# Side-chain replacements in a minibinder against a DUF4326 protein

The starting design is an 84-residue helical minibinder that lies across the surface loops of its target, a bacterial DUF4326 domain-containing protein. All structures and binding outcomes here come from computation, not measurement.

Target: MTDRPRRIQLSRAKGWRMPDNTVKVDRSTKWGNPYPLQPGRTAEQAVAAFRIHLRETPSLREMAGRELRGKNLACWCPAGAPCHADILLEAANG

Starting design: MSEEEFKALLLAAAKDPEAFERFVDEVVGMLREEERAMGERFSEEELDQYAEYFVEEYGEGLSEEEKDRIVERLKAEIKRRMLQ

A model of the two together, with the target as the first chain:
């Protein structure tokens, strides 16, 4: 595969379909951020918390390298917003 | 407000107008804080995307029909309050 894996934004729009070679990483899956944006936590803080979470959970980091390598990662975060999917892309493909 | 309280408020918002208003208040507050941190206002599209984000990331327990209704109402309310 010659294209680099990228972040995909999930959508509720009618007719929207997930691209091929894409894995959901929202809170419905084991890849979700346990520390999402909420009252009292900004998007950057949520990503920082996820980075620590992944660092402190070696088994999850190892699974990311095996299961997510080469895959696009889909989440609900707005395009361009800080998102834990970026951390997962780094972990899986770096 | 705790994550548990925020989730409970979303679940209540499906049936209780007062809970919906409080949920919108919290969401708008968070989004204004994000705007302040980045020094820039969100576009209409970004606000719509955040409406979907909050409902999907916190909406376990809601049916797809309930999510659709809340998302549409939330999109409208966020934009009404923030696009001035």
């Amino acid at each position: 595969m010659t294209d680099r894996p990228r972040r995909i934004q999930l959508s509720r729009a009618k007719g929207w379909r997930m691209p091929d070679n894409t894995v959901k990483v929202d809170r419905s899956t084991k890849w979700g951020n346990p520390y999402p944006l909420q009252p009292g936590r900004t998007a950057e803080q949520a990503v920082a918390a996820f980075r620590i979470h992944l660092r402190e959970t070696p088994s999850l980091r190892e699974m990311a390298g095996r299961e997510l390598r080469g895959k696009n990662l889909a989440c609900w975060c707005p395009a361009g917003a800080p998102c834990h999917a970026d951390i997962l892309l780094e972990a899986a493909n770096g | 407000m705790s994550e548990e309280e925020f989730k409970a408020l979303l679940l209540a918002a499906a049936k209780d107008p007062e809970a919906f208003e409080r949920f919108v208040d919290e969401v708008v507050g968070m989004l204004r804080e994000e705007e302040r941190a980045m020094g820039e206002r969100f576009s209409e599209e970004e606000l719509d995307q955040y409406a979907e984000y909050f409902v999907e990331e916190y909406g376990e327990g809601l049916s797809e029909e309930e999510k659709d209704r809340i998302v549409e109402r939330l999109k409208a309310e966020i934009k009404r309050r923030m696009l001035q």

The binder's third helix supplies much of the interface, meeting target Leu37, Trp76 and Pro78 as well as Arg12 and Arg27. The first two helices rest against the target loop around Pro39, and the fourth reaches target Arg12. Each round tests one replacement in the parent, the best design so far, and only an improvement is carried forward.

## Around target Arg12 and Leu37

Round 1 tries Asp68→Met in the binder's fourth helix, where the aspartate forms a salt bridge with target Arg12. Our model suggests that this hinders recognition of the target. Methionine only grazes the arginine, and binder Glu64 and Lys67 also lose contacts with it. The negative charge probably helps hold Arg12 against this helix.

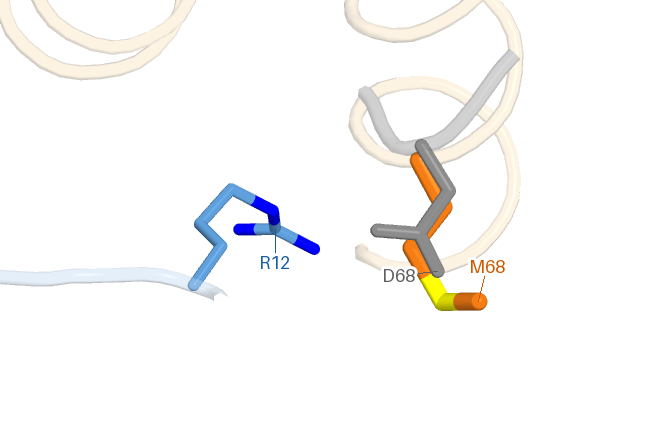
Binder Asp68→Met beside target Arg12, with the old side chain in gray, the new one in orange and the target in blue. These views use one predicted model apiece and draw its polar contacts as dashes; some don't hold up in repeat predictions, and the text doesn't count them.

In round 2, Phe54→Tyr adds a hydroxyl to a third-helix ring that rests on target Leu37. The variant is predicted to be affinity-lowering. Tyrosine still meets Leu37, while binder Glu34 loses its packing against target Ala43. A polar group may be hard to accommodate at this hydrophobic contact.

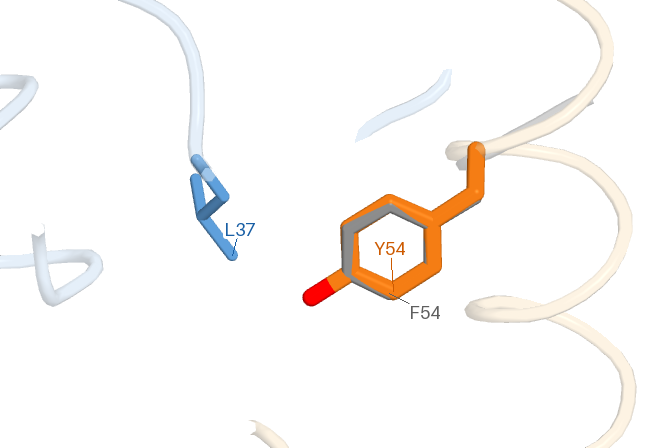
Binder Phe54→Tyr beside target Leu37.

## Target Pro78 and the edge near Arg27

Round 3 makes Gln49→Phe in the third helix, where the glutamine hydrogen-bonds to target Gln9 and lies against both it and Pro78. Put simply, the binder is expected to stick less tightly. Phenylalanine touches both residues but cannot make the hydrogen bond, which suggests that packing alone is not enough here.

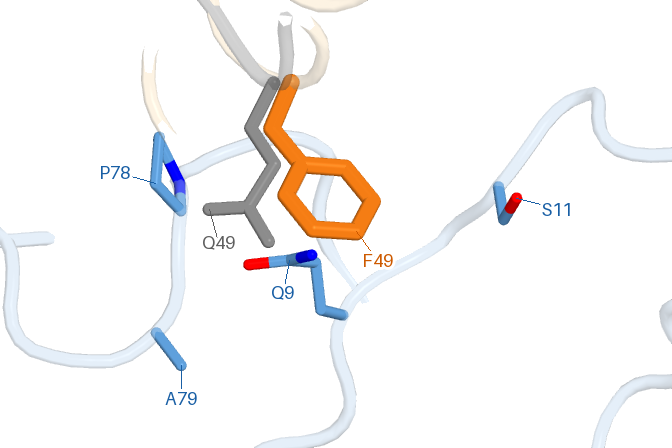
Binder Gln49→Phe with target Gln9, Ser11, Pro78 and Ala79.

Next door, binder Tyr50 spans target Leu37 and Pro78, and round 4 tests Tyr50→Gln. The model points to poorer recognition. Glutamine reaches Pro78 but not Leu37, so the broad aromatic ring seems useful for covering both target loops at once.

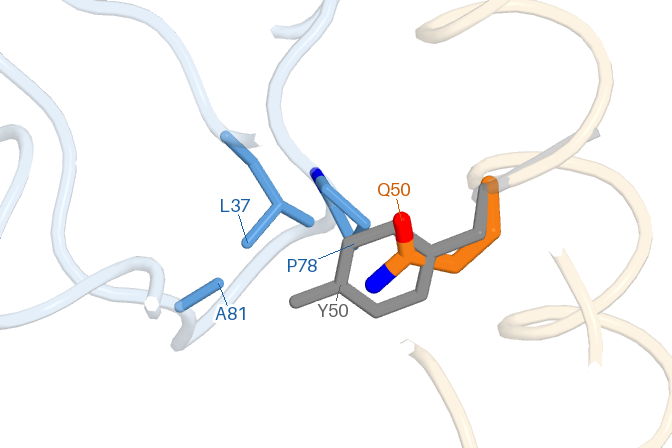
Binder Tyr50→Gln with target Leu37, Pro78 and Ala81.

Round 5 turns to the first helix with Glu3→Asp, shortening a side chain that forms a salt bridge with target Arg27. This variant is computed to be affinity-preserving. The bridge disappears, and the backbone at binder positions 1 and 3 hydrogen-bonds to target Gln38. Either these bonds compensate or the bridge contributes little.

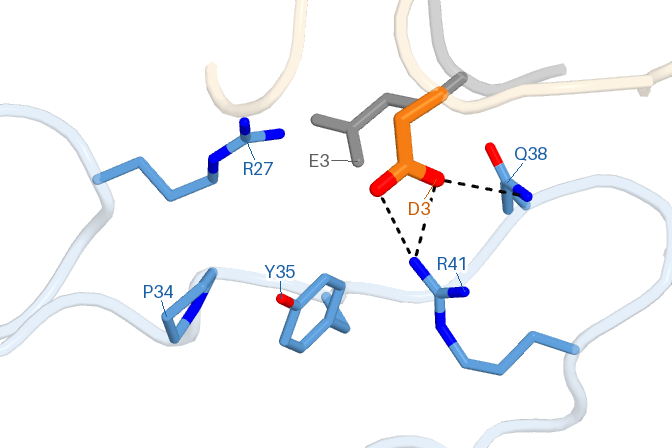
Binder Glu3→Asp near target Arg27, Gln38 and Arg41.

Round 6 tries Glu46→Thr in the third helix, where the glutamate only brushes target Pro78. In plain terms, the binder is predicted to stick far more tightly. Threonine settles against Pro78, while binder Glu52 gains packing with target Trp76 and binder Tyr58 with target Leu37. A compact, uncharged side chain likely suits the proline ring better than a long, charged one, and may help the whole helix seat. This design becomes the parent.

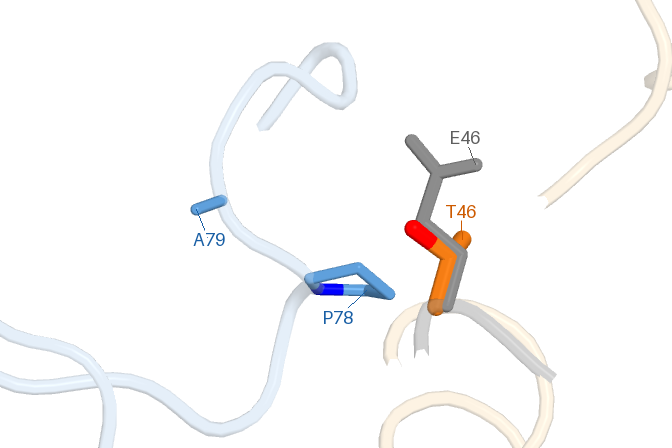
Binder Glu46→Thr beside target Pro78 and Ala79.

## Target Trp76 and the Pro39 loop

In round 7, Glu56→His replaces a third-helix residue that lies against target Arg12 and Trp76 and pairs with the arginine's charge. Our model suggests that recognition suffers. Histidine touches both residues but forms no salt bridge. Binder Glu52 also lets go of Arg12, and binder Thr46 of target Pro78. The charge pair may therefore steady contacts along the helix.

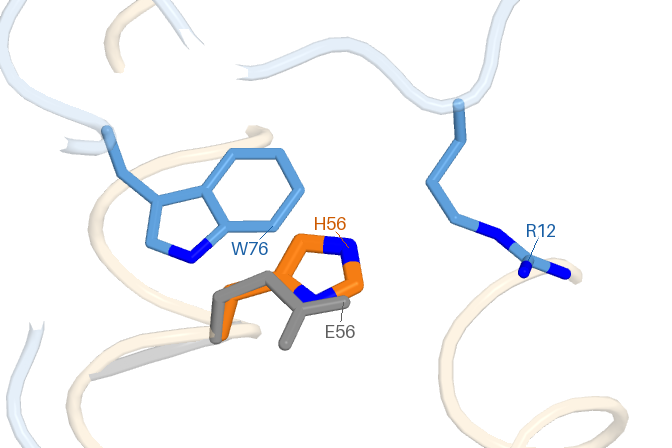
Binder Glu56→His with target Arg12 and Trp76.

Round 8 makes Met30→Ala in the second helix, where the methionine leans on target Gln38 and Pro39. The variant is predicted to be affinity-enhancing. Alanine keeps only the Pro39 contact, but binder Met1 and Phe6 now reach Gln38, and binder Tyr58 hydrogen-bonds to the backbone of target Pro36. Removing bulk plausibly lets this loop fit more snugly. Ala30 joins Thr46 in the parent.

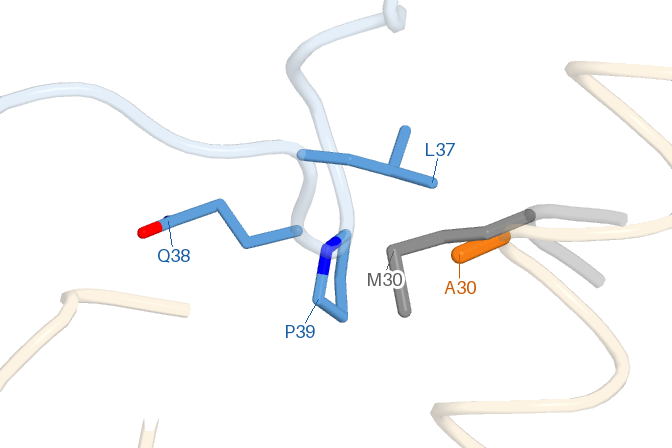
Binder Met30→Ala with target Leu37, Gln38 and Pro39.

## Facing target Arg27

Binder Glu57, in the third helix, touches target Arg27 and Trp76 and shares hydrogen bonds with the arginine that involve both residues' backbones. Round 9 tests Glu57→Arg. Simply put, the modelled binder holds on far less tightly. The new arginine touches target Pro36 but puts a positive charge beside Arg27, and the bond to that residue's backbone is lost, as is binder Glu3's salt bridge. Charge repulsion probably adds to the cost of the missing bond.

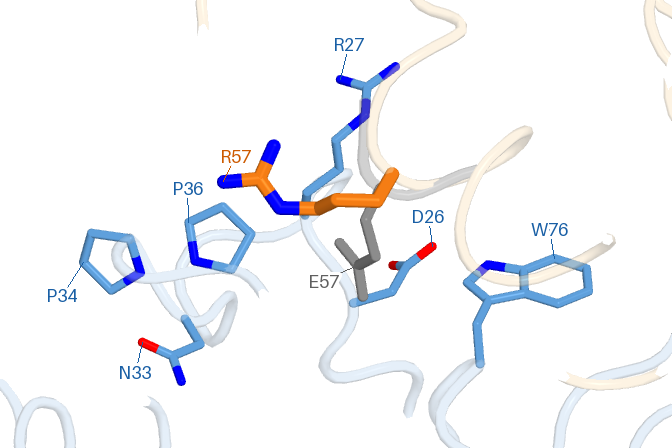
Binder Glu57→Arg among target Asp26, Arg27, Pro36 and Trp76.

Round 10 tries Glu57→Tyr, exchanging the same partner of target Arg27 for a neutral ring. The model indicates weaker recognition. Tyrosine lies against target Asp26, Arg27, Pro36 and Trp76, yet it too lacks the bond to Arg27's backbone. Extra packing apparently cannot replace that bond, and the absence of repulsion may explain why the penalty is smaller than with arginine.

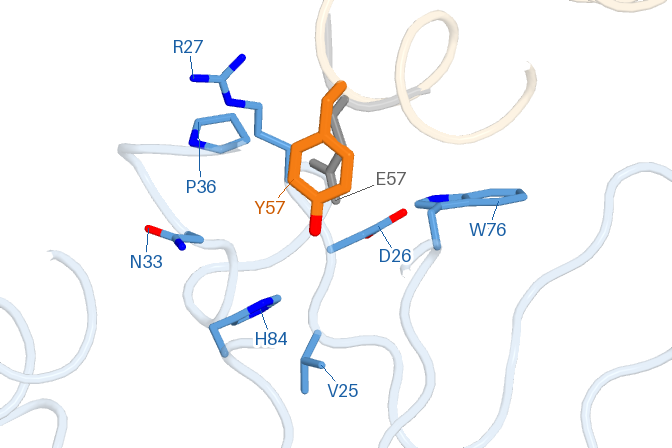
Binder Glu57→Tyr among target Asp26, Arg27, Pro36 and Trp76.

In round 11, Glu3→Leu swaps the first helix's salt bridge to target Arg27 for a hydrophobic side chain. The prediction classes this variant as affinity-preserving. Leucine rests on target Arg27 and Pro36, and binder Glu33 gains contacts with the Pro39 loop while binder Tyr58 loses some. The gains and losses may cancel, and the parent keeps Glu3.

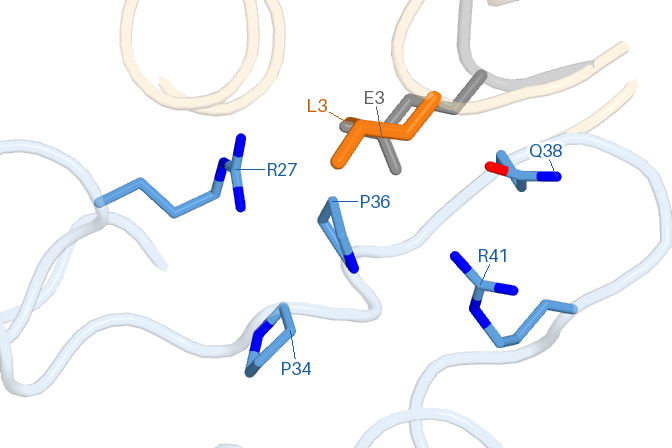
Binder Glu3→Leu near target Arg27, Pro36 and Gln38.

## The margins at target Arg12 and Pro39

Round 12 makes Val71→Ile in the fourth helix, where the valine is just within reach of target Arg12. Put simply, the binder is expected to stick much as before. Isoleucine also only skims the arginine, so the added carbon seems to find nothing more to hold.

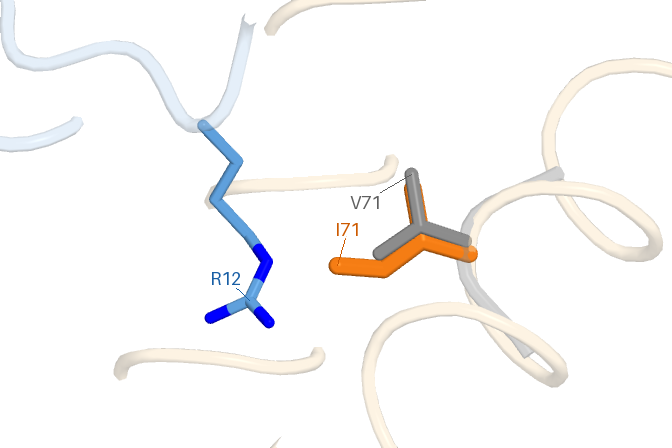
Binder Val71→Ile beside target Arg12.

Round 13 tests Glu26→Asp in the binder's second helix, at a residue that now makes only glancing contact with target Pro39. Our model suggests that recognition is essentially unaffected. Aspartate's contact is equally faint, consistent with a peripheral position where length matters little.

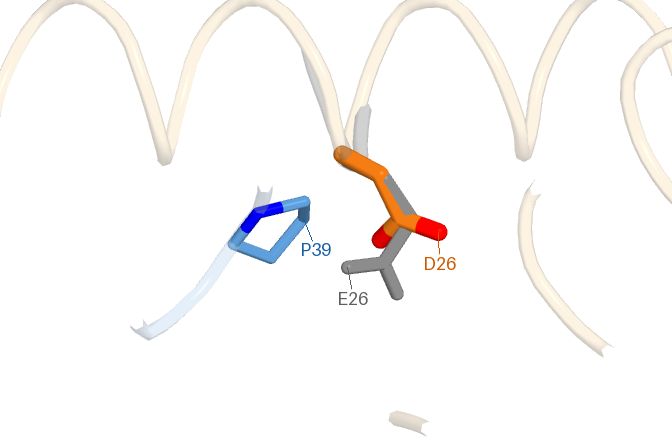
Binder Glu26→Asp beside target Pro39.

In round 14, Glu56→Asp shortens the binder acid that pairs with target Arg12, touches Trp76 and sits near the like-charged target Asp26. The variant is computed to preserve affinity. Aspartate retains the salt bridge and packing and avoids Asp26, though binder Glu64 loses a hydrogen bond to Arg12. Set beside the histidine result, this suggests that charge matters more than length here.

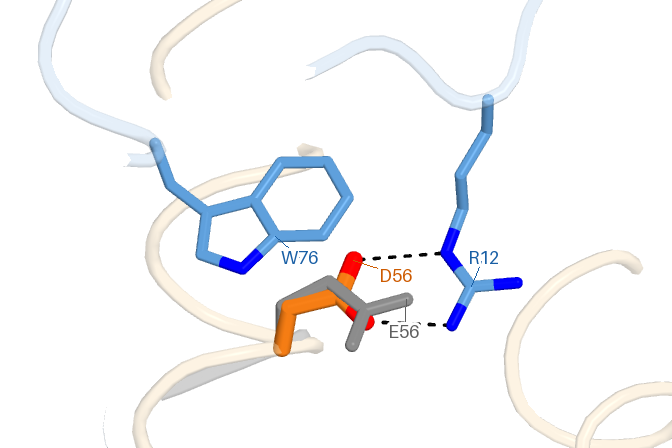
Binder Glu56→Asp with target Arg12 and Trp76.

## Across target Gln38, Pro78 and Leu37

Round 15 tries Glu3→Ser, putting a small polar group in place of the binder's charged partner for target Arg27. In short, the predicted grip stays about the same. Serine hydrogen-bonds to target Gln38 and Arg41 instead, another sign that this salt bridge can be traded for other contacts.

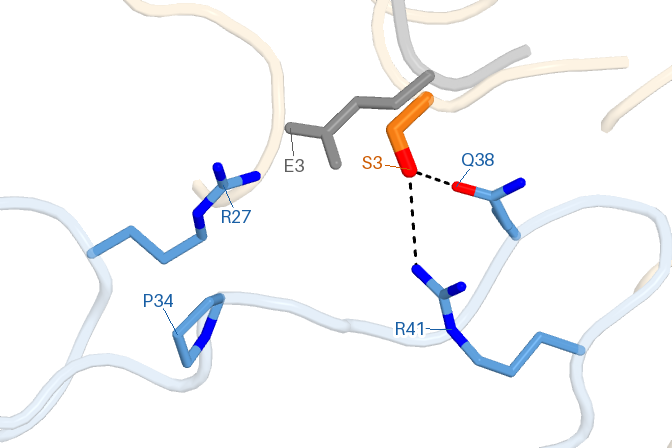
Binder Glu3→Ser near target Arg27, Gln38 and Arg41.

Round 16 makes Thr46→Val where the binder's threonine sits against target Pro78. The model suggests no real change in recognition. Valine has a similar shape and keeps that contact without a hydroxyl. The earlier gain therefore probably comes from compact packing or removal of the glutamate's charge, rather than from hydrogen bonding. Thr46 stays.

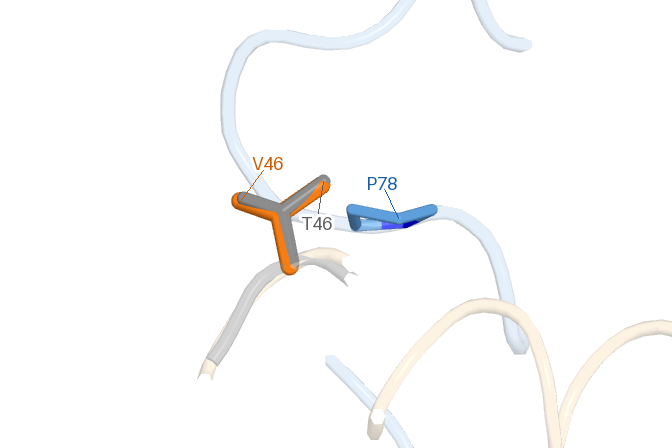
Binder Thr46→Val beside target Pro78.

Round 17 applies Phe54→Tyr to the current parent, in which the phenylalanine still meets target Leu37. The variant is again predicted to be affinity-lowering. The Leu37 contact survives, but binder Met1 and Phe6 lose contacts with target Gln38, and binder Tyr58 loses its bond to target Pro36. The hydroxyl appears unwelcome in both parents, although the ring's own contacts do not show why.

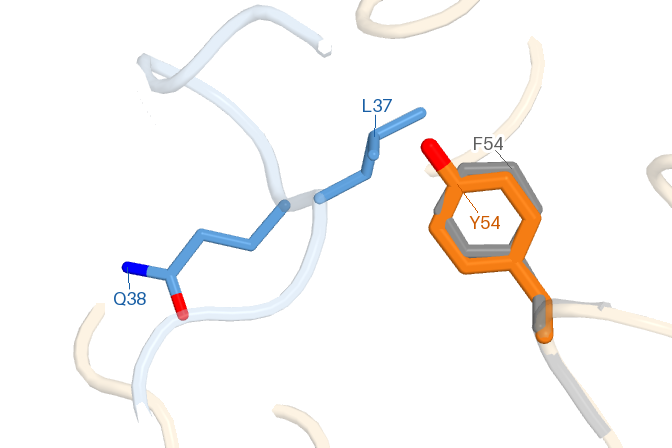
Binder Phe54→Tyr with target Leu37 and Gln38.

In round 18, Glu3→Trp puts a large aromatic ring where the binder's glutamate pairs with target Arg27. Put plainly, the binder is expected to stick less tightly. Like leucine, tryptophan lies on target Arg27 and Pro36, but here binder Glu57 loses its hydrogen bonds to Arg27. Since smaller replacements give up the salt bridge at no apparent cost, bulk that disturbs Glu57 is the likelier cause.

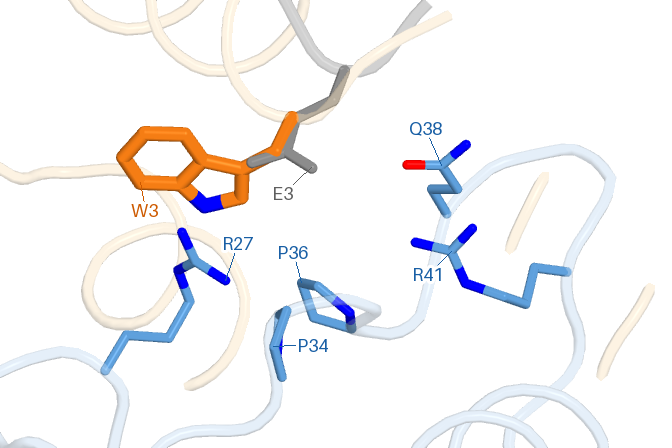
Binder Glu3→Trp near target Arg27, Pro36 and Gln38.

Round 19 tests Tyr58→Met in the third helix, where the tyrosine both touches and hydrogen-bonds to target Pro36, Leu37 and Gln38. Our model suggests that recognition is about unchanged. Methionine keeps only the packing against Pro36, and binder Glu56 no longer sits near target Asp26. The contacts do not readily explain why losing so much costs so little.

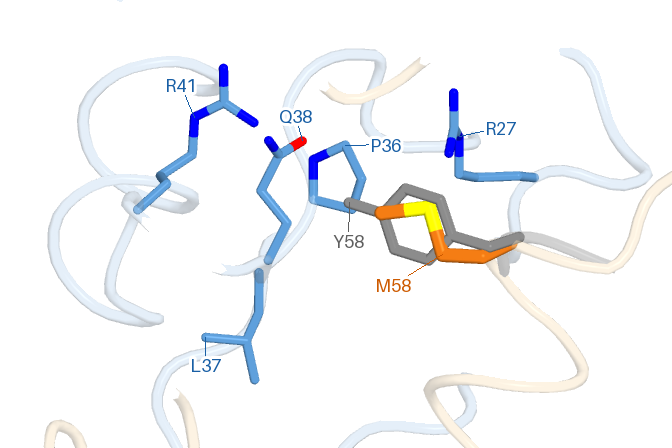
Binder Tyr58→Met with target Pro36, Leu37 and Gln38.

## The whole interface

The best design carries Glu46→Thr and Met30→Ala. It is predicted to bind far better than the starting design, and its interface is modelled with confidence.

Final design: MSEEEFKALLLAAAKDPEAFERFVDEVVGALREEERAMGERFSEETLDQYAEYFVEEYGEGLSEEEKDRIVERLKAEIKRRMLQ

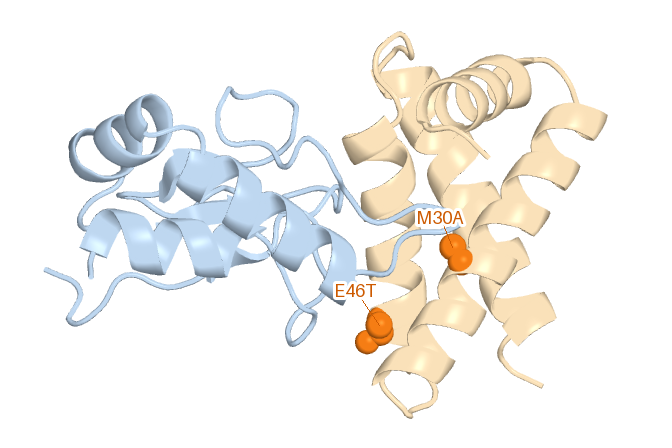
The final complex, with the target in pale blue, the binder in pale orange and the replaced side chains, Ala30 and Thr46, as orange spheres.

The predictions favor a binder whose third helix covers the target's Leu37 and Pro78 with well-fitted, uncharged side chains: threonine or valine at position 46, tyrosine at 50 and phenylalanine at 54. A small residue at binder position 30 suits the target's Pro39 loop. Around this core, they favor specific polar partners: binder Gln49 for target Gln9, binder Glu57 for the backbone of target Arg27, and acids at binder positions 56 and 68 for target Arg12.

Binder positions 26 and 71 tolerate the conservative changes tried, 58 accepts methionine, and 3 accepts small or medium side chains of varied chemistry. In the binder, the predictions argue against a long acid at 46, a hydroxyl on the ring at 54, tryptophan at 3, and trading the polar partners for packing alone. Above all, they disfavor a positive charge at position 57, next to target Arg27.